The target is 3-oxoacyl-[acyl-carrier-protein] reductase from Moniliophthora roreri.

Target sequence, possibly just one domain of the protein: MSESGIALVTGAGQGIGRAIAIQLARDGFDVALNDIPLNSDKLNAVCEEVKSIGRKSAMFLGDVSAEEDVKAMVEGVVKEWGELNVMVANAGIAKYAPITESTPPTLPLFYLPRR

Starting nanobody, numbered sequentially along the chain: QVQLQESGGGLVQAGGSLRLSCAASGYISGIYLMGWYRQAPGKEREFVAAILSSGKTYYADSVKGRFTISRDNAKNTVYLQMNSLKPEDTAVYYCAAFYFGPDDASYWGQGTQVTVSS

Co-folded model of the target and the binder:
Amino acid sequence: MSESGIALVTGAGQGIGRAIAIQLARDGFDVALNDIPLNSDKLNAVCEEVKSIGRKSAMFLGDVSAEEDVKAMVEGVVKEWGELNVMVANAGIAKYAPITESTPPTLPLFYLPRR
Amino acid sequence: QVQLQESGGGLVQAGGSLRLSCAASGYISGIYLMGWYRQAPGKEREFVAAILSSGKTYYADSVKGRFTISRDNAKNTVYLQMNSLKPEDTAVYYCAAFYFGPDDASYWGQGTQVTVSS
């Protein structure tokens, strides 16, 4: 069980996305990590780094440029992890609010400055 | 929980073709992505191709235009058609299946050897 909740970071295999994912893990989030399949080995390295901090992590491969792919990814995280509390759309601007009657309340789409 | 069985590898001359198969059995309903990776001796494993449950495909630049990934949902099998093979394609090819989840998110086959002679 995470201390702070469940976070999803897109474009997390390198750069700013990786840095955000690592910081969220240090803040007590379990972190779902997204990148395209071409970057799966880089993403796996970030996944292992989050785990070494003592948080849960898993890879969620897919292109976030299509709304249906983003929706499927968020639904999968909520299904398997039970909730999603923070989404960071590092790979681009994404508006996202996965809601069902049996899921937690709608997540904030962005924190300022995009957390 | 899921088992992946690769087949179709072997020895082929440069310019030739092979088709790899990966049959999935066990708990398959949660798979959102199947793909192929390869590892040549002394090299790190690298991504080759993937197909999402949506049907969207991805390829490494080194194989675009030569390799085609496809899926037969009725057989729960993913194929990799490899054309215009080059000696640098020589590697063990691994099938992988990815699930949503915090633990055990990926499963891997035992691998099948592809050797391309010049």
């Amino acid at each position: 069980m995470s201390e702070s909740g469940i976070a999803l970071v897109t474009g997390a295999g390198q750069g700013i996305g990786r840095a955000i994912a690592i910081q969220l893990a240090r803040d007590g989030f379990d972190v779902a990590l997204n990148d395209i399949p071409l970057n799966s080995d880089k993403l796996n390295a970030v996944c292992e780094e989050v785990k070494s901090i003592g948080r849960k992590s898993a890879m969620f491969l897919g292109d976030v440029s299509a709304e249906e792919d983003v929706k499927a990814m968020v639904e999968g995280v909520v299904k398997e992890w039970g909730e999603l509390n923070v989404m960071v759309a590092n790979a681009g601007i994404a508006k996202y609010a996965p809601i069902t009657e049996s899921t937690p309340p709608t997540l904030p789409l962005f924190y300022l400055p995009r957390r | 929980q899921v088992q992946l069985q690769e087949s179709g590898g072997g020895l082929v001359q440069a310019g030739g073709s092979l088709r790899l198969s990966c049959a999935a059995s066990g708990y398959i309903s949660g798979i959102y992505l199947m793909g192929w990776y390869r590892q040549a001796p002394g090299k790190e494993r690298e991504f080759v191709a993937a197909i999402l449950s949506s049907g969207k495909t991805y390829y490494a630049d080194s194989v675009k235009g030569r390799f085609t990934i496809s899926r037969d949902n009725a057989k729960n099998t993913v194929y990799l058609q490899m054309n215009s093979l080059k000696p640098e394609d020589t590697a063990v090819y691994y099938c992988a299946a990815f699930y949503f989840g915090p633990d055990d998110a990926s499963y891997w086959g035992q691998g099948t050897q592809v050797t391309v002679s010049s």

The structures and binding effects described here all come from computation, and none has been measured.

Trial 1 makes two mutations in the binder's CDR3, F98S and F100A, and comes out far behind the starting design in the prediction. In the parent sequence, F98 lies against M59 and L61 on a target strand, while F100 covers F60 of that strand and M73, G76 and E80 of a helix. The variant has no reliable bound structure. Serine and alanine probably leave this largely nonpolar surface uncovered, though the two losses cannot be weighed separately.

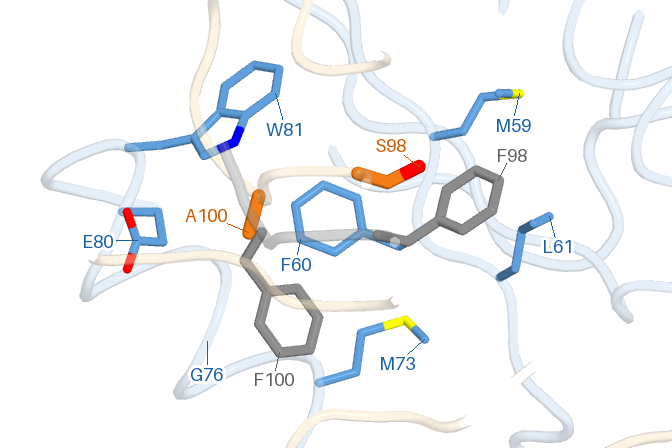
F98S and F100A near target M59, F60, L61 and M73, with old side chains in gray, new ones in orange and target residues in blue. In every panel, a dashed line is a polar contact in that particular model; the discussion ignores those that don't recur across predictions.

Trial 2 introduces S54I and K56L in CDR2, and the predicted effect is strongly negative. The binder's S54 only grazes target D69, while its K56 forms a salt bridge with target D63. No dependable pose emerges for the variant. A plausible reading is that two hydrocarbon side chains suit this acidic patch poorly, since they offer its carboxylates neither charge nor hydrogen bonds.

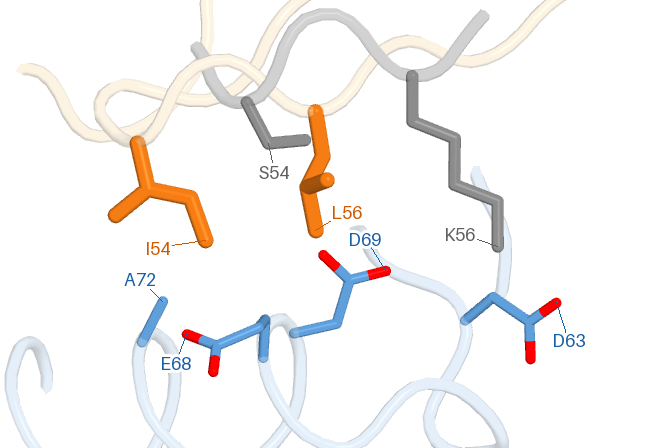
S54I and K56L beside target D63, E68 and D69.

In trial 3, the single CDR3 mutation A105Y comes out ahead in the prediction. Alanine hardly reaches target A58, whereas tyrosine rests against A58 and M59 on the strand and C47 on a neighboring helix. The added packing apparently outweighs what is lost elsewhere: binder Y32 against target L61, binder A50 against target P37, and the salt bridge from binder R45 to target D41. A105Y joins the parent sequence.

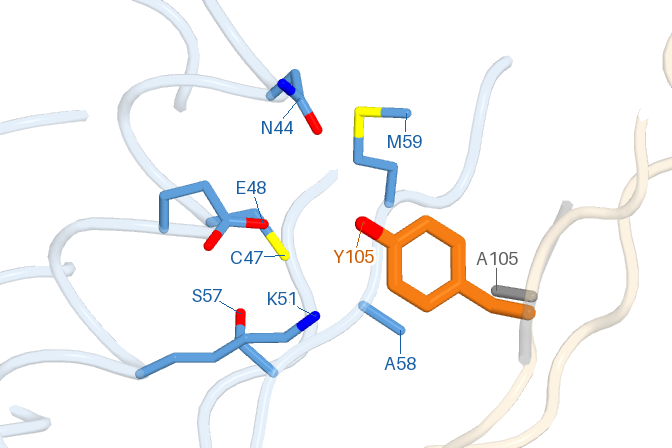
A105Y with target C47, A58 and M59.

Trial 4 pairs F100L with D103E, both in CDR3, and falls far behind in the prediction. The parent's F100 has its packing on the strand and helix, plus a backbone hydrogen bond to target W81, and its D103 forms a salt bridge with target K56. The variant cannot be placed with confidence. Leucine stays hydrophobic but lacks a flat ring, and glutamate keeps the charge but holds it farther out, so either could spoil a close fit.

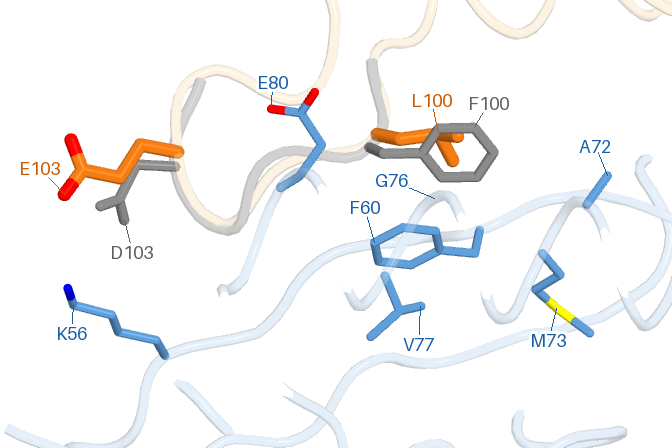
F100L and D103E near target K56, F60, M73 and E80.

For trial 5, which carries F100S and P102L, the predicted effect is large and negative. Serine is too small to replace the ring over target F60 and M73, and leucine displaces a proline that sits against target E80 and W81. Proline also restricts the backbone, so its removal may loosen CDR3. Without a trustworthy pose, both explanations remain inferences.

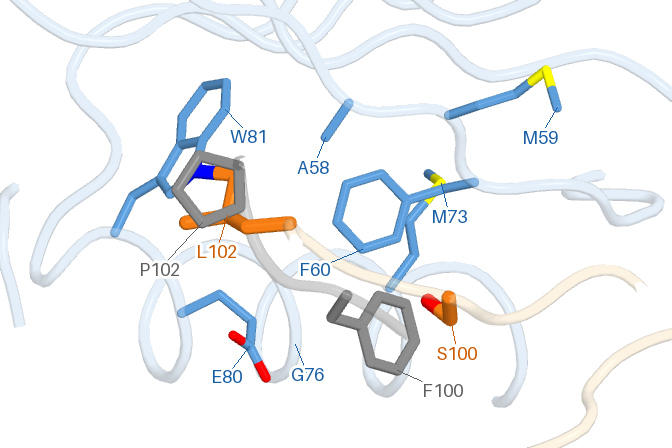
F100S and P102L with target F60, M73, E80 and W81.

Trial 6 changes neighboring CDR3 residues, Y99L and F100Q, and lands far behind the parent sequence in the prediction. Y99 only brushes target M59 and F60, so F100 has much more contact to lose, and a polar glutamine seems a poor substitute. Again, no convincing complex forms. Every variant so far without an aromatic ring at binder position 100 has fared badly, though each has carried a second mutation.

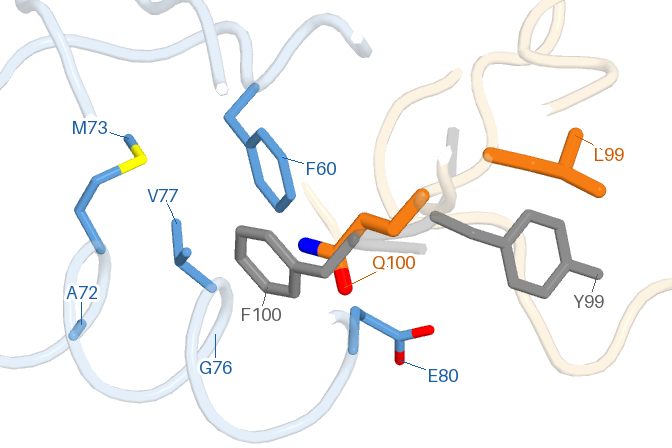
Y99L and F100Q near target F60, M73, G76 and E80.

Trial 7 combines Y32N in CDR1 with Y58H in CDR2, and the predicted effect is negative. Y32 hydrogen bonds to the backbone of target M59 and L61 and leans on F60; asparagine keeps only the bond to L61. Histidine at binder position 58 still meets target P37, but loses the tyrosine's packing on D63 and its bond to that residue's backbone. Binder A50 regains target P37, while F100 loses its bond to target W81. The shorter side chains seem to give up too much reach.

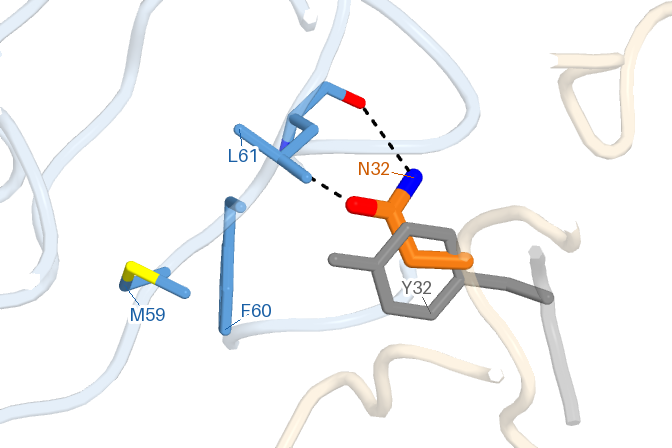
Y32N beside target M59, F60 and L61.

With K56R in CDR2 and F100Y in CDR3, trial 8 comes out ahead in the prediction. The binder's lysine by now bridges to target D63 and D69; arginine keeps the D69 salt bridge and packs on A66. Y100 preserves the contacts with target F60, M73, G76 and W81, and trades E80 for A72. Binder S54 also gains a hydrogen bond to target D69. Keeping the charge and the ring may let these residues adjust their fit without sacrificing it. Both mutations are carried forward, with the credit undivided.

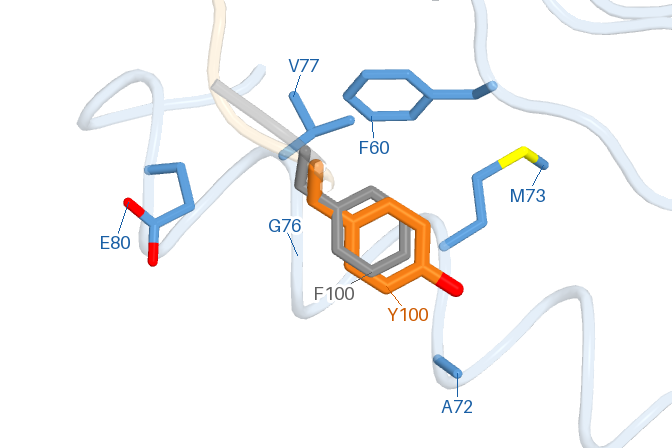
F100Y among target F60, A72, M73 and G76.

Trial 9 tests P102T and Y105K in CDR3, and it comes out behind in the prediction. Threonine keeps proline's contact with target W81 but not E80, and lysine finds no stable partner where tyrosine covered C47, A58 and M59. Hydrogen bonds shift elsewhere, binder D103 loses its salt bridge to target K56, and binder D104 ends up near the like-charged target E48. Lost packing and charge repulsion could both contribute.

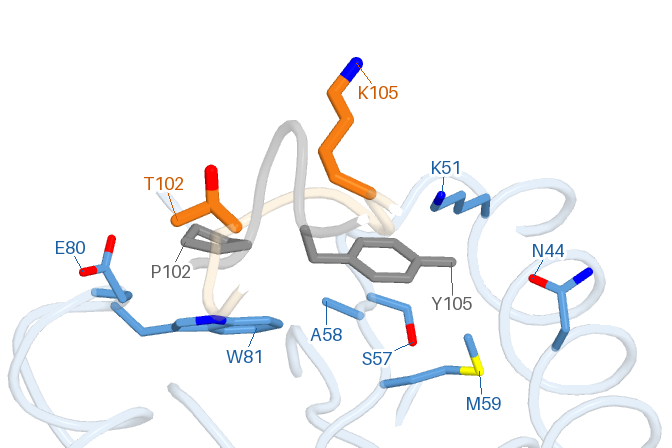
P102T and Y105K near target A58, M59, E80 and W81.

Trial 10 replaces two glycines, with G30S in CDR1 and G101S in CDR3, and the predicted effect is positive. Position 30 has no lasting contact with the target either way, and position 101 skims target A58, F60, E80 and W81 both before and after. The contacts do not explain the gain. Serine may steady the loops by limiting backbone freedom, but that is conjecture. Both serines enter the parent sequence.

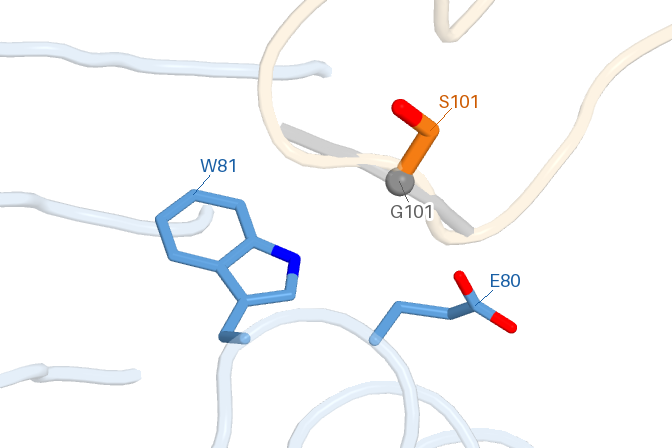
G101S next to target E80 and W81.

In trial 11, S54Y and Y105N together come out ahead in the prediction. S54 offers just a hydrogen bond to target D69. Tyrosine keeps that bond, adds bonds to the backbone of E68 and D69, and lies along the helix over E68, D69 and A72. N105 gives up packing on target C47 and M59, but holds A58 and bonds to the M59 backbone. Elsewhere, binder Y58 reaches target D69, Y100 reaches E80, and P102 reaches the target's K56. Y54 looks like the larger contribution, though it is not isolated, and both mutations are kept.

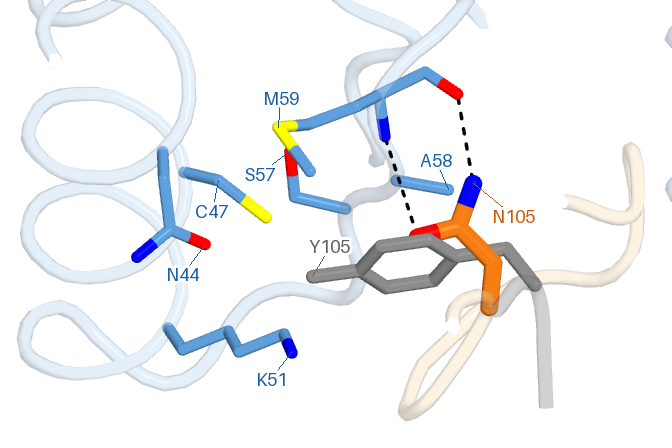
Y105N beside target C47, A58 and M59.

Trial 12 makes Y54I and D103E, with a strongly negative predicted effect. Isoleucine retains only packing on target D69, losing the tyrosine's hydrogen bonds and its contacts with E68 and A72. E103 forms a salt bridge with target K56, which the aspartate merely rests against in this parent. The lost grip on the helix is a likely cost, but the longer acid may also do harm despite its salt bridge.

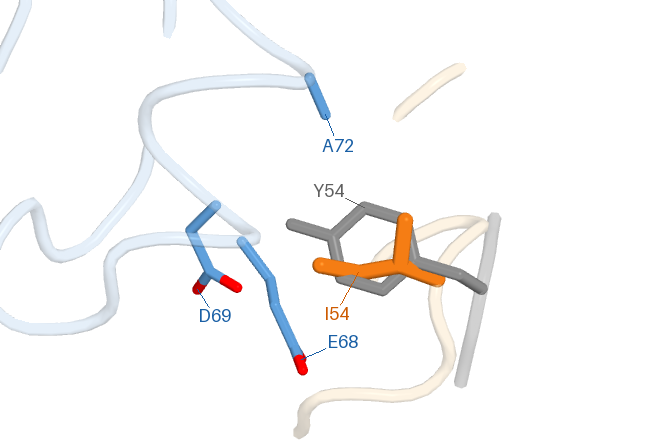
Y54I with target E68, D69 and A72.

Trial 13 puts two lysines in CDR2, Y54K and R56K, and comes out behind in the prediction. K54 scarcely meets target E68 and A72, and makes none of the tyrosine's hydrogen bonds. Lysine at binder position 56 keeps the salt bridge to target D69 but lacks arginine's contact with A66. Binder Y58, Y100 and P102 also lose contacts, while N105 picks up target M59. Positive charge alone seems insufficient on this acidic patch, where shape also appears to matter.

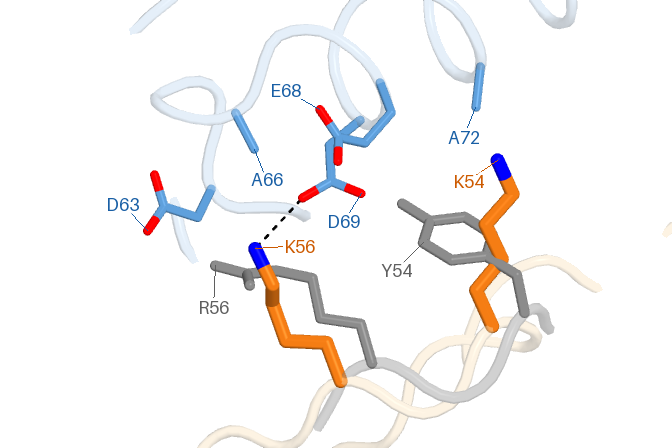
Y54K and R56K near target A66, E68, D69 and A72.

The mutations in trial 14 are Y58H and P102A, and their predicted effect is negative. The binder's Y58 packs on target P37, G62 and D63 and hydrogen bonds to D69 and the D63 backbone; histidine keeps only P37. P102 touches target K56, E80 and W81; alanine keeps only W81. Binder N105 gains packing on target M59, which apparently does not offset the thinner contact in both loops.

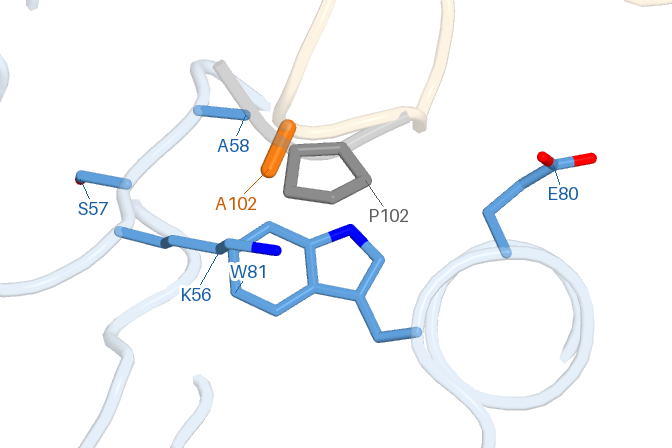
P102A with target K56, E80 and W81.

Trial 15, with F98V and N105H in CDR3, comes out far behind in the prediction. In the parent sequence both positions hold the target strand, F98 at M59 and L61, and N105 at A58 and the M59 backbone. The variant yields no credible bound arrangement. Valine is probably too short to stand in for the ring, consistent with the earlier trial containing F98S, although histidine may share the responsibility.

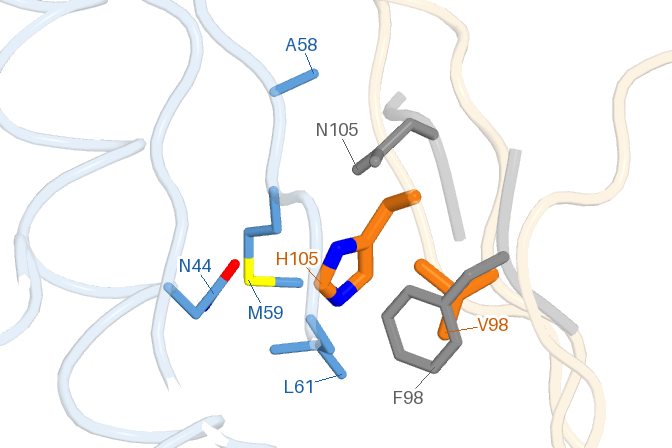
F98V and N105H near target A58, M59 and L61.

Trial 16 brings together Y58D and N105Y, and the predicted effect is positive. Aspartate abandons nearly everything the binder's Y58 did, keeping only a faint contact with target P37, and binder P102 loses target E80. The restored Y105 gives up asparagine's backbone bond, but packs on target C47, S57, A58 and M59 and hydrogen bonds to N44 and E48. That broad fit plausibly pays for the losses, in line with the gain from A105Y alone. Both mutations are kept, although this does not show that D58 helps.

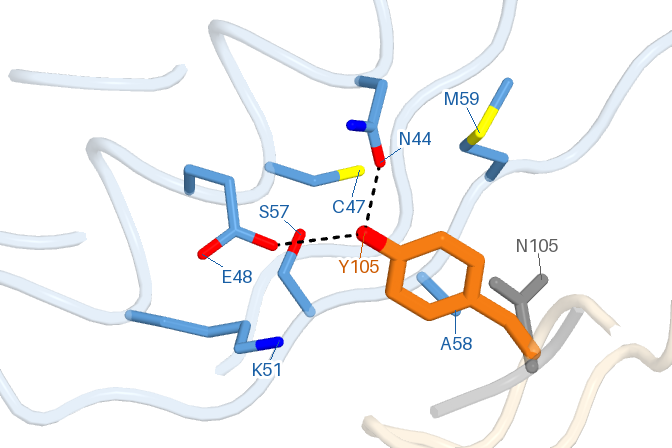
N105Y among target N44, C47, E48, S57, A58 and M59.

Trial 17 applies Y100F and D103E, and it finishes far behind in the prediction. Phenylalanine reproduces the tyrosine's contacts with the target. Position 103 changes much more: aspartate packs on target K51 and K56 and hydrogen bonds to the backbone of S57, whereas glutamate only grazes K56. Binder P102 and Y105 shift their contacts too, and binder Y37 gains a bond to the target P37 backbone. The longer side chain probably unseats this stretch of CDR3. D103E is never tested alone, but every variant containing it falls far behind.

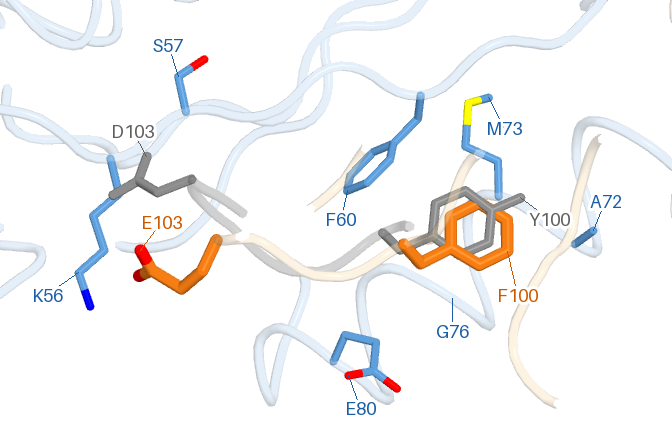
Y100F and D103E with target K56, S57, F60 and M73.

The best design overall is the one from trial 16. It differs from the start by G30S, S54Y, K56R, Y58D, F100Y, G101S and A105Y, comes out far ahead of it in the prediction, and has a confidently modelled interface.

Final sequence: QVQLQESGGGLVQAGGSLRLSCAASGYISSIYLMGWYRQAPGKEREFVAAILSYGRTDYADSVKGRFTISRDNAKNTVYLQMNSLKPEDTAVYYCAAFYYSPDDYSYWGQGTQVTVSS

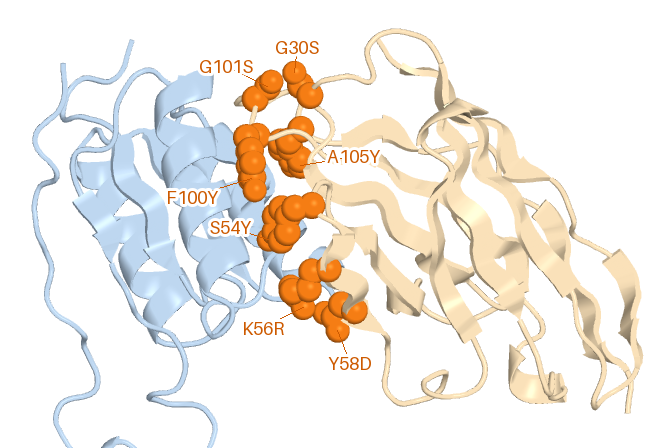
The whole final complex, with the target in pale blue, the binder in pale orange and side chains that differ from the start as orange spheres.

For this target, the predictions favor aromatic side chains along the strand from S57 to L61 and its flanking helices. Binder F98 covers target M59 and L61, helped by Y32 and L33, with Y32 also bonding to the strand's backbone. Binder position 100 does best with a ring over target F60, A72, M73 and G76. At position 105, tyrosine combines packing on the strand with hydrogen bonds to target N44 and E48, though asparagine is tolerated.

On the acidic patch around target D69, the predictions favor a tyrosine at binder position 54 that both packs and hydrogen bonds, beside an arginine at 56 for the salt bridge. In CDR3, they favor keeping P102 against target W81 and the short D103 beside target K56 and S57. Binder framework residues Y37, R45 and F47 complete the interface at target S40, D41, P37 and L38, but were never varied, while the contacts of binder Y58 can be given up.

The changes to avoid, judging mostly from paired mutations, are nonaromatic residues at binder position 98 or 100, aliphatic residues at 54 or 56, lysine at 54 or 105, shortening Y32, replacing P102, and lengthening D103 to glutamate.